Designing a helical minibinder against CheX

A binder to this site on the chemotaxis protein CheX, from an uncultured Butyricicoccus species, had to cover a chemically mixed surface. Greasy side chains lay beside acidic and basic ones and exposed backbone, and polar groups are costly to bury without a partner. The starting binder had 65 residues, arranged as two helices joined by a loop.

Target sequence: MNSLTHEQMQSILNNVMIGTTSQMANIDLKNQEFSLSDDLCTVNMMFAGNCEVTISLYADKSFLVRLTQEVLQEQEVTAEDVEDTAKEYLNVICGHLTRELFPLVNRPTKLSFPSFQNGRHTLDKETQYSCELYYINKDKDGVLLVLELSMHPNE

Starting binder: SAEEEIEKLIDRFLELKDFFLDVIESRIKYGGENYKYQVRSTIEFLIKLYDNLLKQIYEIIKKSS

Backbone model:
Amino acid sequence: MNSLTHEQMQSILNNVMIGTTSQMANIDLKNQEFSLSDDLCTVNMMFAGNCEVTISLYADKSFLVRLTQEVLQEQEVTAEDVEDTAKEYLNVICGHLTRELFPLVNRPTKLSFPSFQNGRHTLDKETQYSCELYYINKDKDGVLLVLELSMHPNE
Amino acid sequence: SAEEEIEKLIDRFLELKDFFLDVIESRIKYGGENYKYQVRSTIEFLIKLYDNLLKQIYEIIKKSS
Repeated sequence: MNSLTHEQMQSILNNVMIGTTSQMANIDLKNQEFSLSDDLCTVNMMFAGNCEVTISLYADKSFLVRLTQEVLQEQEVTAEDVEDTAKEYLNVICGHLTRELFPLVNRPTKLSFPSFQNGRHTLDKETQYSCELYYINKDKDGVLLVLELSMHPNE
Repeated sequence: SAEEEIEKLIDRFLELKDFFLDVIESRIKYGGENYKYQVRSTIEFLIKLYDNLLKQIYEIIKKSS
């Protein structure tokens, strides 16, 4: 009742990711494995209630540039524009996940601000569960969505 | 035409406005005690989008005059 299967989690993440990207940026994502470029960015965010959820995006810079161009309707975007858009993109994803994961997490008592970094920055944290989904846009720019859960053993 | 370009920009902004207002409403309902941070972030981003829209319209009008 208060648990999700891996397949249910994949479905939730996929619906949120595809839906948010389509509505916010008019970008159609496809589930497809790829190799992230060396020129990638990391965005992460955390929220916690009954358990702690960390959401990380590892994205080709070109993916985030295209996202920003579509959101702003501008061809020329600054690095600040890209960072601001990437942070809000993850903030929206996390907001939708707060709703979808309510049976598991309940109302959050903690929420981090989105963190943006150039390069791959993995969190040094033990997790009890992880789910990874790979996406590409029509130009083959890639983004990897990672959800990680930390729960007490006796929940 | 300039008019068509302006209408497309406005229509796109109105779609995003509705999208972000729904996000804000959802955070108020489901965001717990921390909803103010999420709402503030989204409002600030929406203000950025609106400012950008106004600048785009101004430039189109300048070029067409």

Nothing here was measured: every structure and every outcome is a prediction. All mutations were in the binder, and each round was built on and compared with the baseline, the best design up to that point.

Round 1 combined L16M+N34T+Y37F+K48Q and gave a predicted loss. Binder Gln48 gave up the lysine's salt bridges to target Asp81 and Asp84, and Met16 only grazed target Met24. Thr34 traded a hydrogen bond to the target backbone for packing, while Phe37 extended to target Leu111 and Pro114. No single mutation could be blamed.

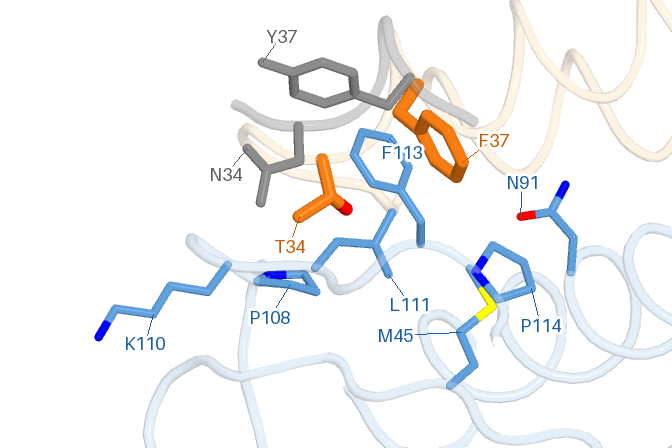
N34T and Y37F near target Pro108, Lys110, Leu111, Phe113 and Pro114, with old side chains gray, new ones orange and target residues blue. Throughout, dashed lines are the polar contacts of just the one model drawn; the text counts only contacts that most of the models share.

In round 2, K48R made predicted binding weaker. Arginine kept the salt bridges to target Asp81 and Asp84, although binder Phe20 lost touch with target Val92. Positive charge alone was apparently insufficient, and the contacts did not clearly explain why.

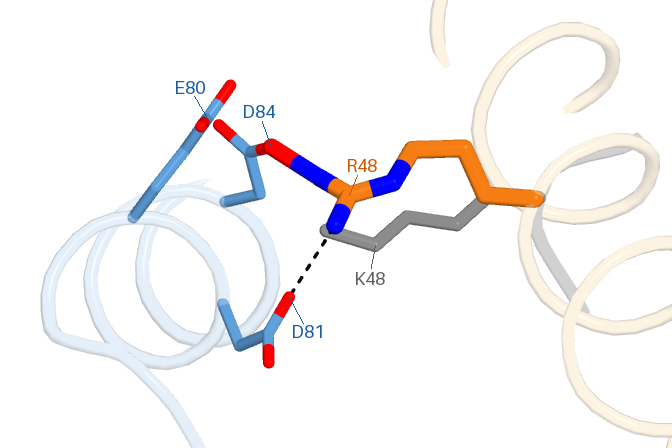
K48R beside target Glu80, Asp81 and Asp84.

Q56Y, in round 3, brought a large predicted loss. On the binder's second helix, Gln56 had hydrogen-bonded to target Glu74 and the backbone of Leu72 and Gln73. Tyrosine merely brushed Gln73, suggesting that this spot suited a flexible amide better than a bulky ring.

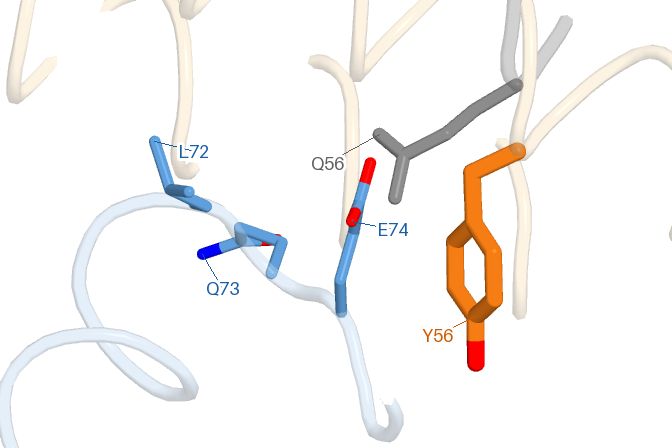
Q56Y with target Leu72, Gln73 and Glu74.

Round 4 introduced F20H+K29A+Y30L+L49E, and predicted binding was much weaker. The complex could not be modelled reliably, so the new contacts were unknown. In the baseline, binder Phe20 had rested against target Met24, Glu88 and Val92, Tyr30 against Arg99, and Leu49 against Val71. Placing polar groups at the greasy positions 20 and 49 was a plausible but untested cause.

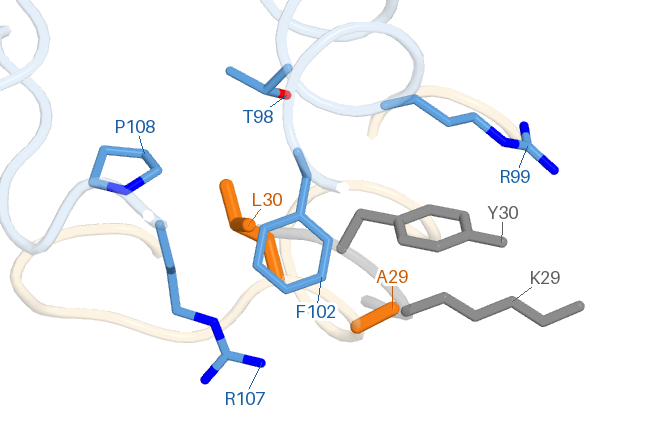
Y30L and K29A near target Thr98, Arg99, Phe102, Arg107 and Pro108.

Round 5 made V23N+R27Y+Y35F+S41G, a predicted gain that became the baseline. On the first helix, Tyr27 kept the arginine's hydrogen bonds to target Asn91, added one to the Gly95 backbone, and lay against Gly95 and Leu111. Binder Asn23 still touched target Val92, Phe35 made only faint contact, and Gly41 gave up the serine's hydrogen bond to target Glu88. The tyrosine offered an attractive explanation, but the gain belonged to the set.

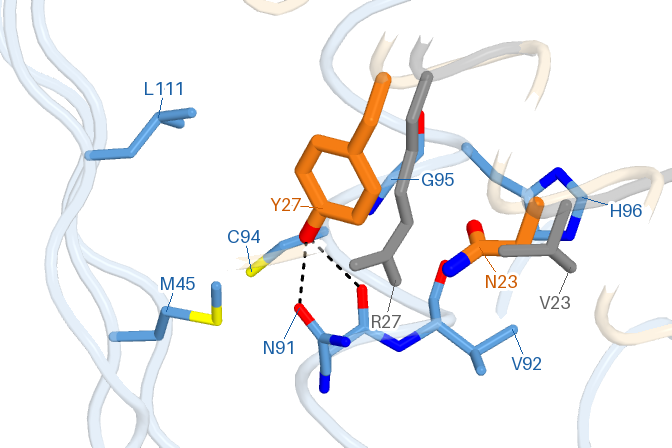
R27Y and V23N among target Met45, Asn91, Val92, Gly95, His96 and Leu111.

The L49A mutation of round 6 was expected to hurt. Binder Leu49 had covered target Val71, whereas alanine only skimmed Leu72, and binder Gln56 lost its bond to the Leu72 backbone. The position seemed to need a longer hydrophobic side chain.

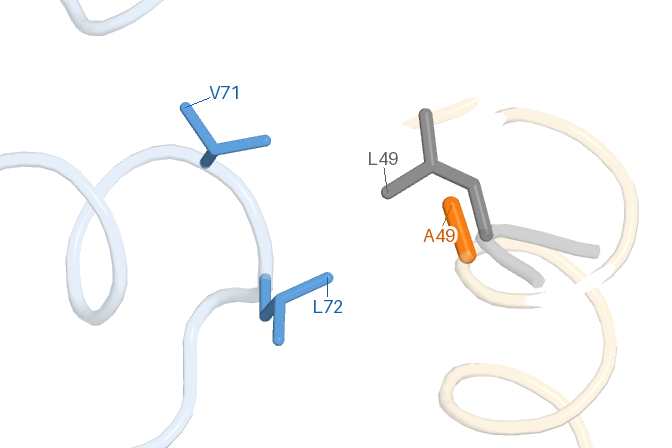
L49A next to target Val71 and Leu72.

Predicted binding also weakened with Q38Y in round 7. Binder Gln38, early in the second helix, had touched target Met45 and Leu111 and hydrogen-bonded to the Ser112 backbone. Tyrosine lay against Met45 and Asn91 but lost both Leu111 and Ser112, probably fitting that strand less well than an amide.

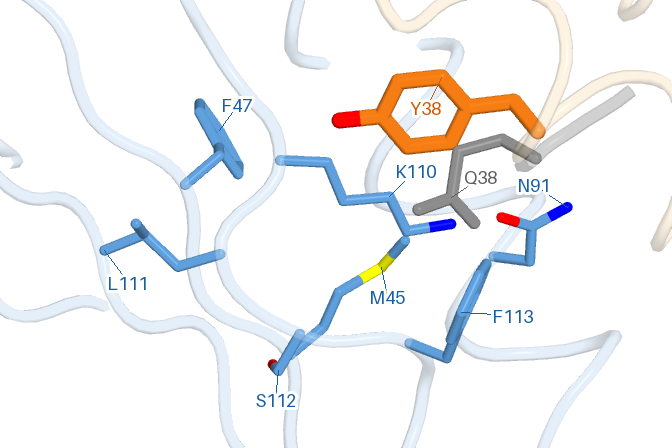
Q38Y with target Met45, Asn91, Leu111 and Ser112.

Round 8 tried Y37W, which left predicted binding about the same and was not kept. Either ring sat against target Phe113, so the extra aromatic surface appeared to offer little.

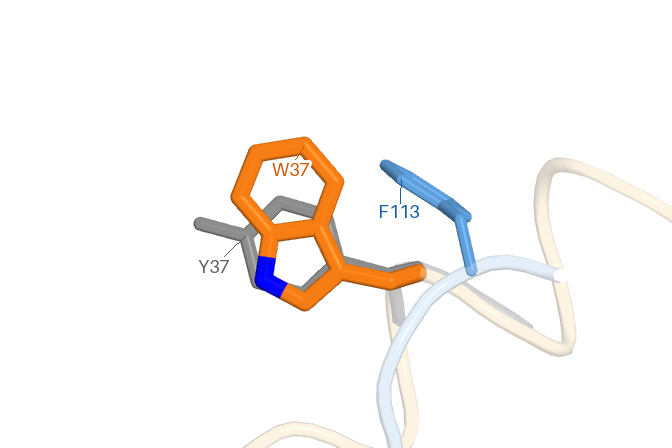
Y37W beside target Phe113.

With L16F in round 9 came a large predicted loss. Binder Phe16 retained the leucine's contact with target Met24 and reached Val71, but binder Arg12, one turn away, lost its hydrogen bond to the Met24 backbone. The ring may have crowded this part of the first helix.

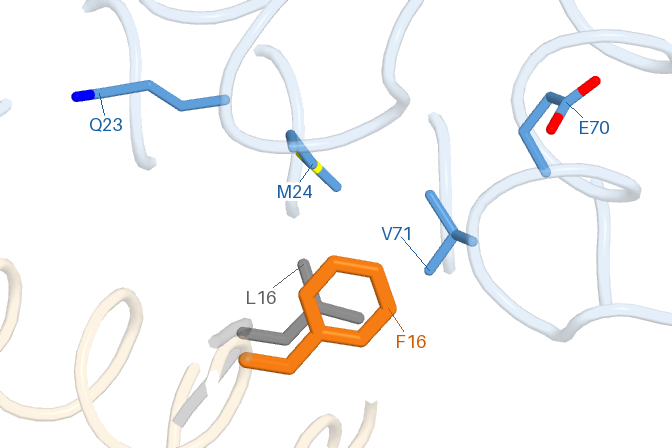
L16F near target Gln23, Met24, Glu70 and Val71.

In round 10, S26I strengthened predicted binding and was carried forward. Binder Ser26 had hydrogen-bonded to target Arg99; isoleucine instead nestled against Gly95, His96 and Arg99. Glycine leaves an open patch on a helix, and covering it was probably worth more than the polar bond.

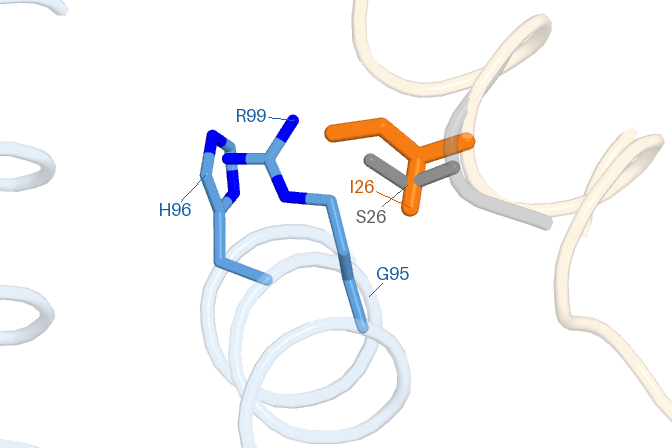
S26I with target Gly95, His96 and Arg99.

Round 11 repeated L16F on the new baseline, for a predicted loss. Leucine here already reached both target Met24 and Val71, so the ring found no new partner. Binder Arg12 again lost its bond to the Met24 backbone, consistent with crowding, and binder Tyr27 lost part of its hold on target Asn91.

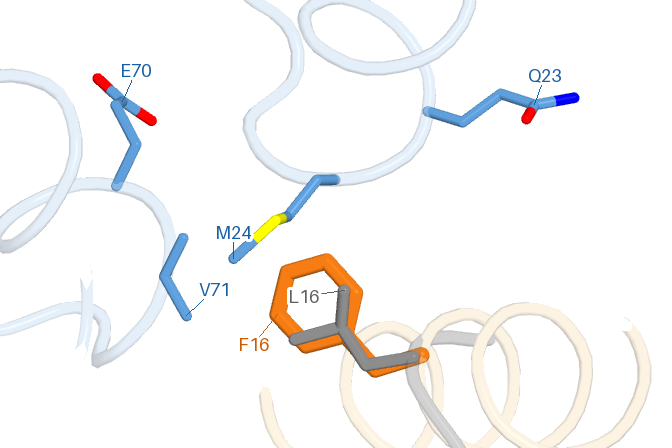
L16F among target Gln23, Met24, Glu70 and Val71.

Q38N, in round 12, was expected to help and joined the baseline. The shorter amide kept the contacts with target Leu111 and the Ser112 backbone and added a side-chain hydrogen bond to target Asn91. It withdrew from target Met45, which binder Tyr27 now touched. Removing a methylene seemed to place the amide better while leaving room for the tyrosine.

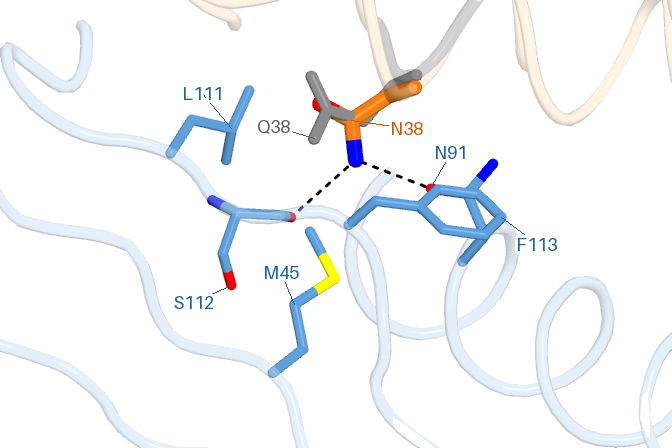
Q38N near target Met45, Asn91, Leu111 and Ser112.

Round 13 combined F19T+G32R+N38S+F45I, and the predicted loss was large. Binder Thr19 scarcely reached target Gln23, Met24 and Val92, which the phenylalanine had covered, and Ile45 no longer met target Val71. Binder Ser38 kept a bond to target Asn91 but lost Leu111 and Ser112, while Arg32 found no lasting partner. Shrinking several interface side chains probably mattered, though their shares could not be separated.

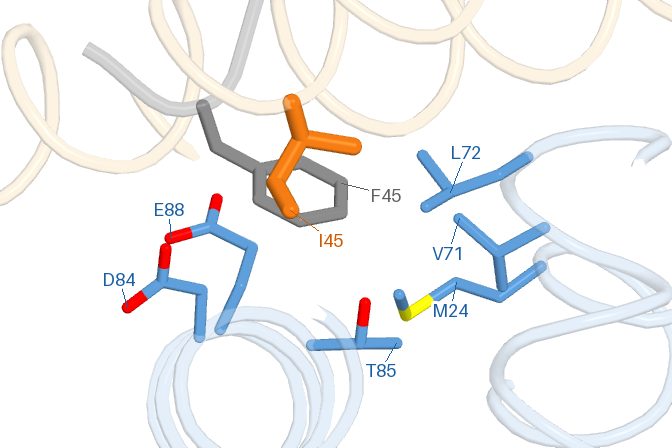
F45I with target Val71, Asp84, Thr85 and Glu88.

Predicted binding was essentially unchanged by R12W in round 14, and arginine stayed. Binder Arg12 had hydrogen-bonded to the backbone of target Gln23 and Met24. Tryptophan instead spread over Met24, Ala25, Asn26 and Gln73 and bonded to the Val71 backbone, apparently an even exchange.

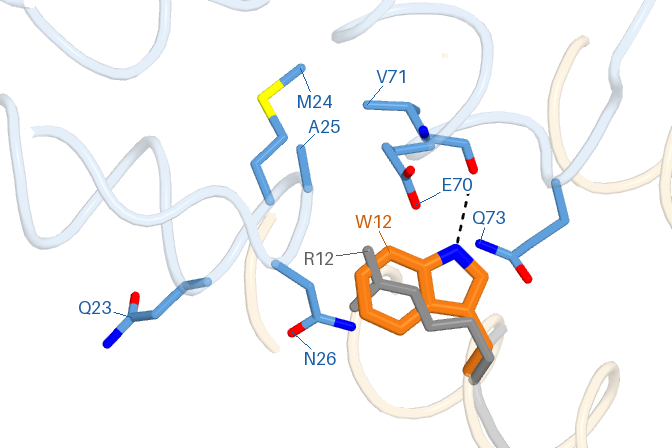
R12W near target Gln23, Met24, Ala25, Asn26, Val71 and Gln73.

Round 15 tested K48Q alone and produced a predicted loss. A neutral hydrogen bond to target Asp81 replaced the salt bridges to Asp81 and Asp84. Together with the arginine result, this suggested that both the charge and the shape of lysine suited the acidic patch.

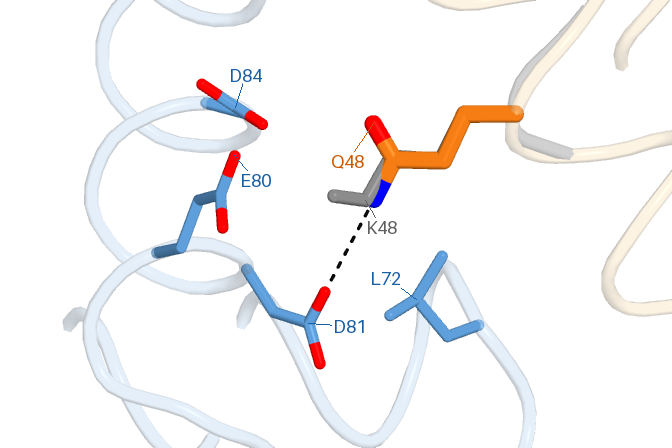
K48Q beside target Glu80, Asp81 and Asp84.

Y27L was expected to hurt in round 16. Leucine made only glancing contact with target Asn91, Gly95 and Leu111, and it lost Met45 along with the tyrosine's hydrogen bonds. Hydrophobicity alone did not seem enough at this position.

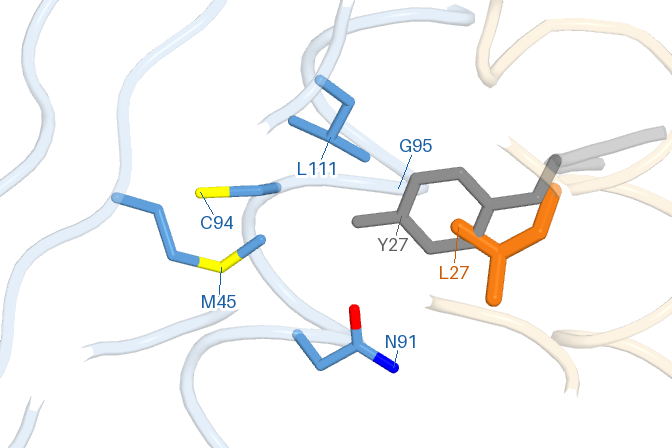
Y27L with target Met45, Asn91, Gly95 and Leu111.

In round 17, Y27K left predicted binding much weaker. Lysine lay along target Asn91 and Gly95 but made none of the tyrosine's hydrogen bonds and missed Met45 and Leu111. Binder Asn38 also lost a bond to Asn91. An unpaired charge in this spot may explain why lysine fared worse than leucine.

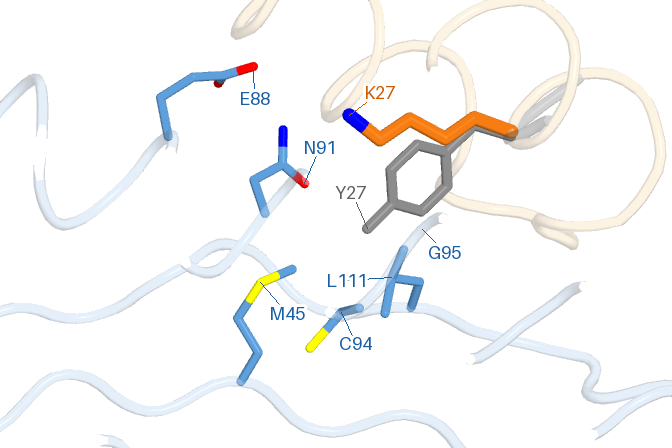
Y27K among target Met45, Glu88, Asn91, Gly95 and Leu111.

The best design overall was the baseline from round 12, carrying V23N+S26I+R27Y+Y35F+Q38N+S41G. Its predicted binding was much stronger than that of the starting binder, and its interface was modelled with confidence.

Final binder: SAEEEIEKLIDRFLELKDFFLDNIEIYIKYGGENFKYNVRGTIEFLIKLYDNLLKQIYEIIKKSS

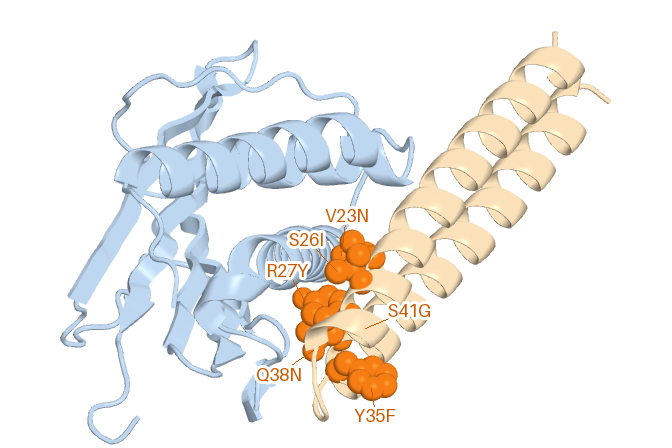
The whole final complex, with the target pale blue, the binder pale orange and side chains that differ from the start shown as orange spheres.

The predictions favored a close fit around target Asn91 and Gly95. That meant tyrosine at binder position 27, supplying both a ring and hydrogen bonds, isoleucine at 26 to cover the neighboring helix surface, and asparagine at 38 to link target Asn91 with the Ser112 backbone. Along the second helix they favored Lys48 facing the target's aspartates, Leu49 over target Val71, and Gln56 against the target backbone at Leu72 and Gln73. On the first helix, leucine was the preferred size at 16, beside target Met24. Binder Phe19, Phe20 and Phe45 covered the hydrophobic patch formed by target Met24, Val71 and Val92 and looked worth keeping, although they were changed only in combinations.

Binder positions 12 and 37 each tolerated tryptophan without a predicted gain. The predictions argued against aromatic rings at 16, 38 and 56, against trimming Leu49 to alanine, against arginine or glutamine at 48, and against leucine or especially lysine at 27.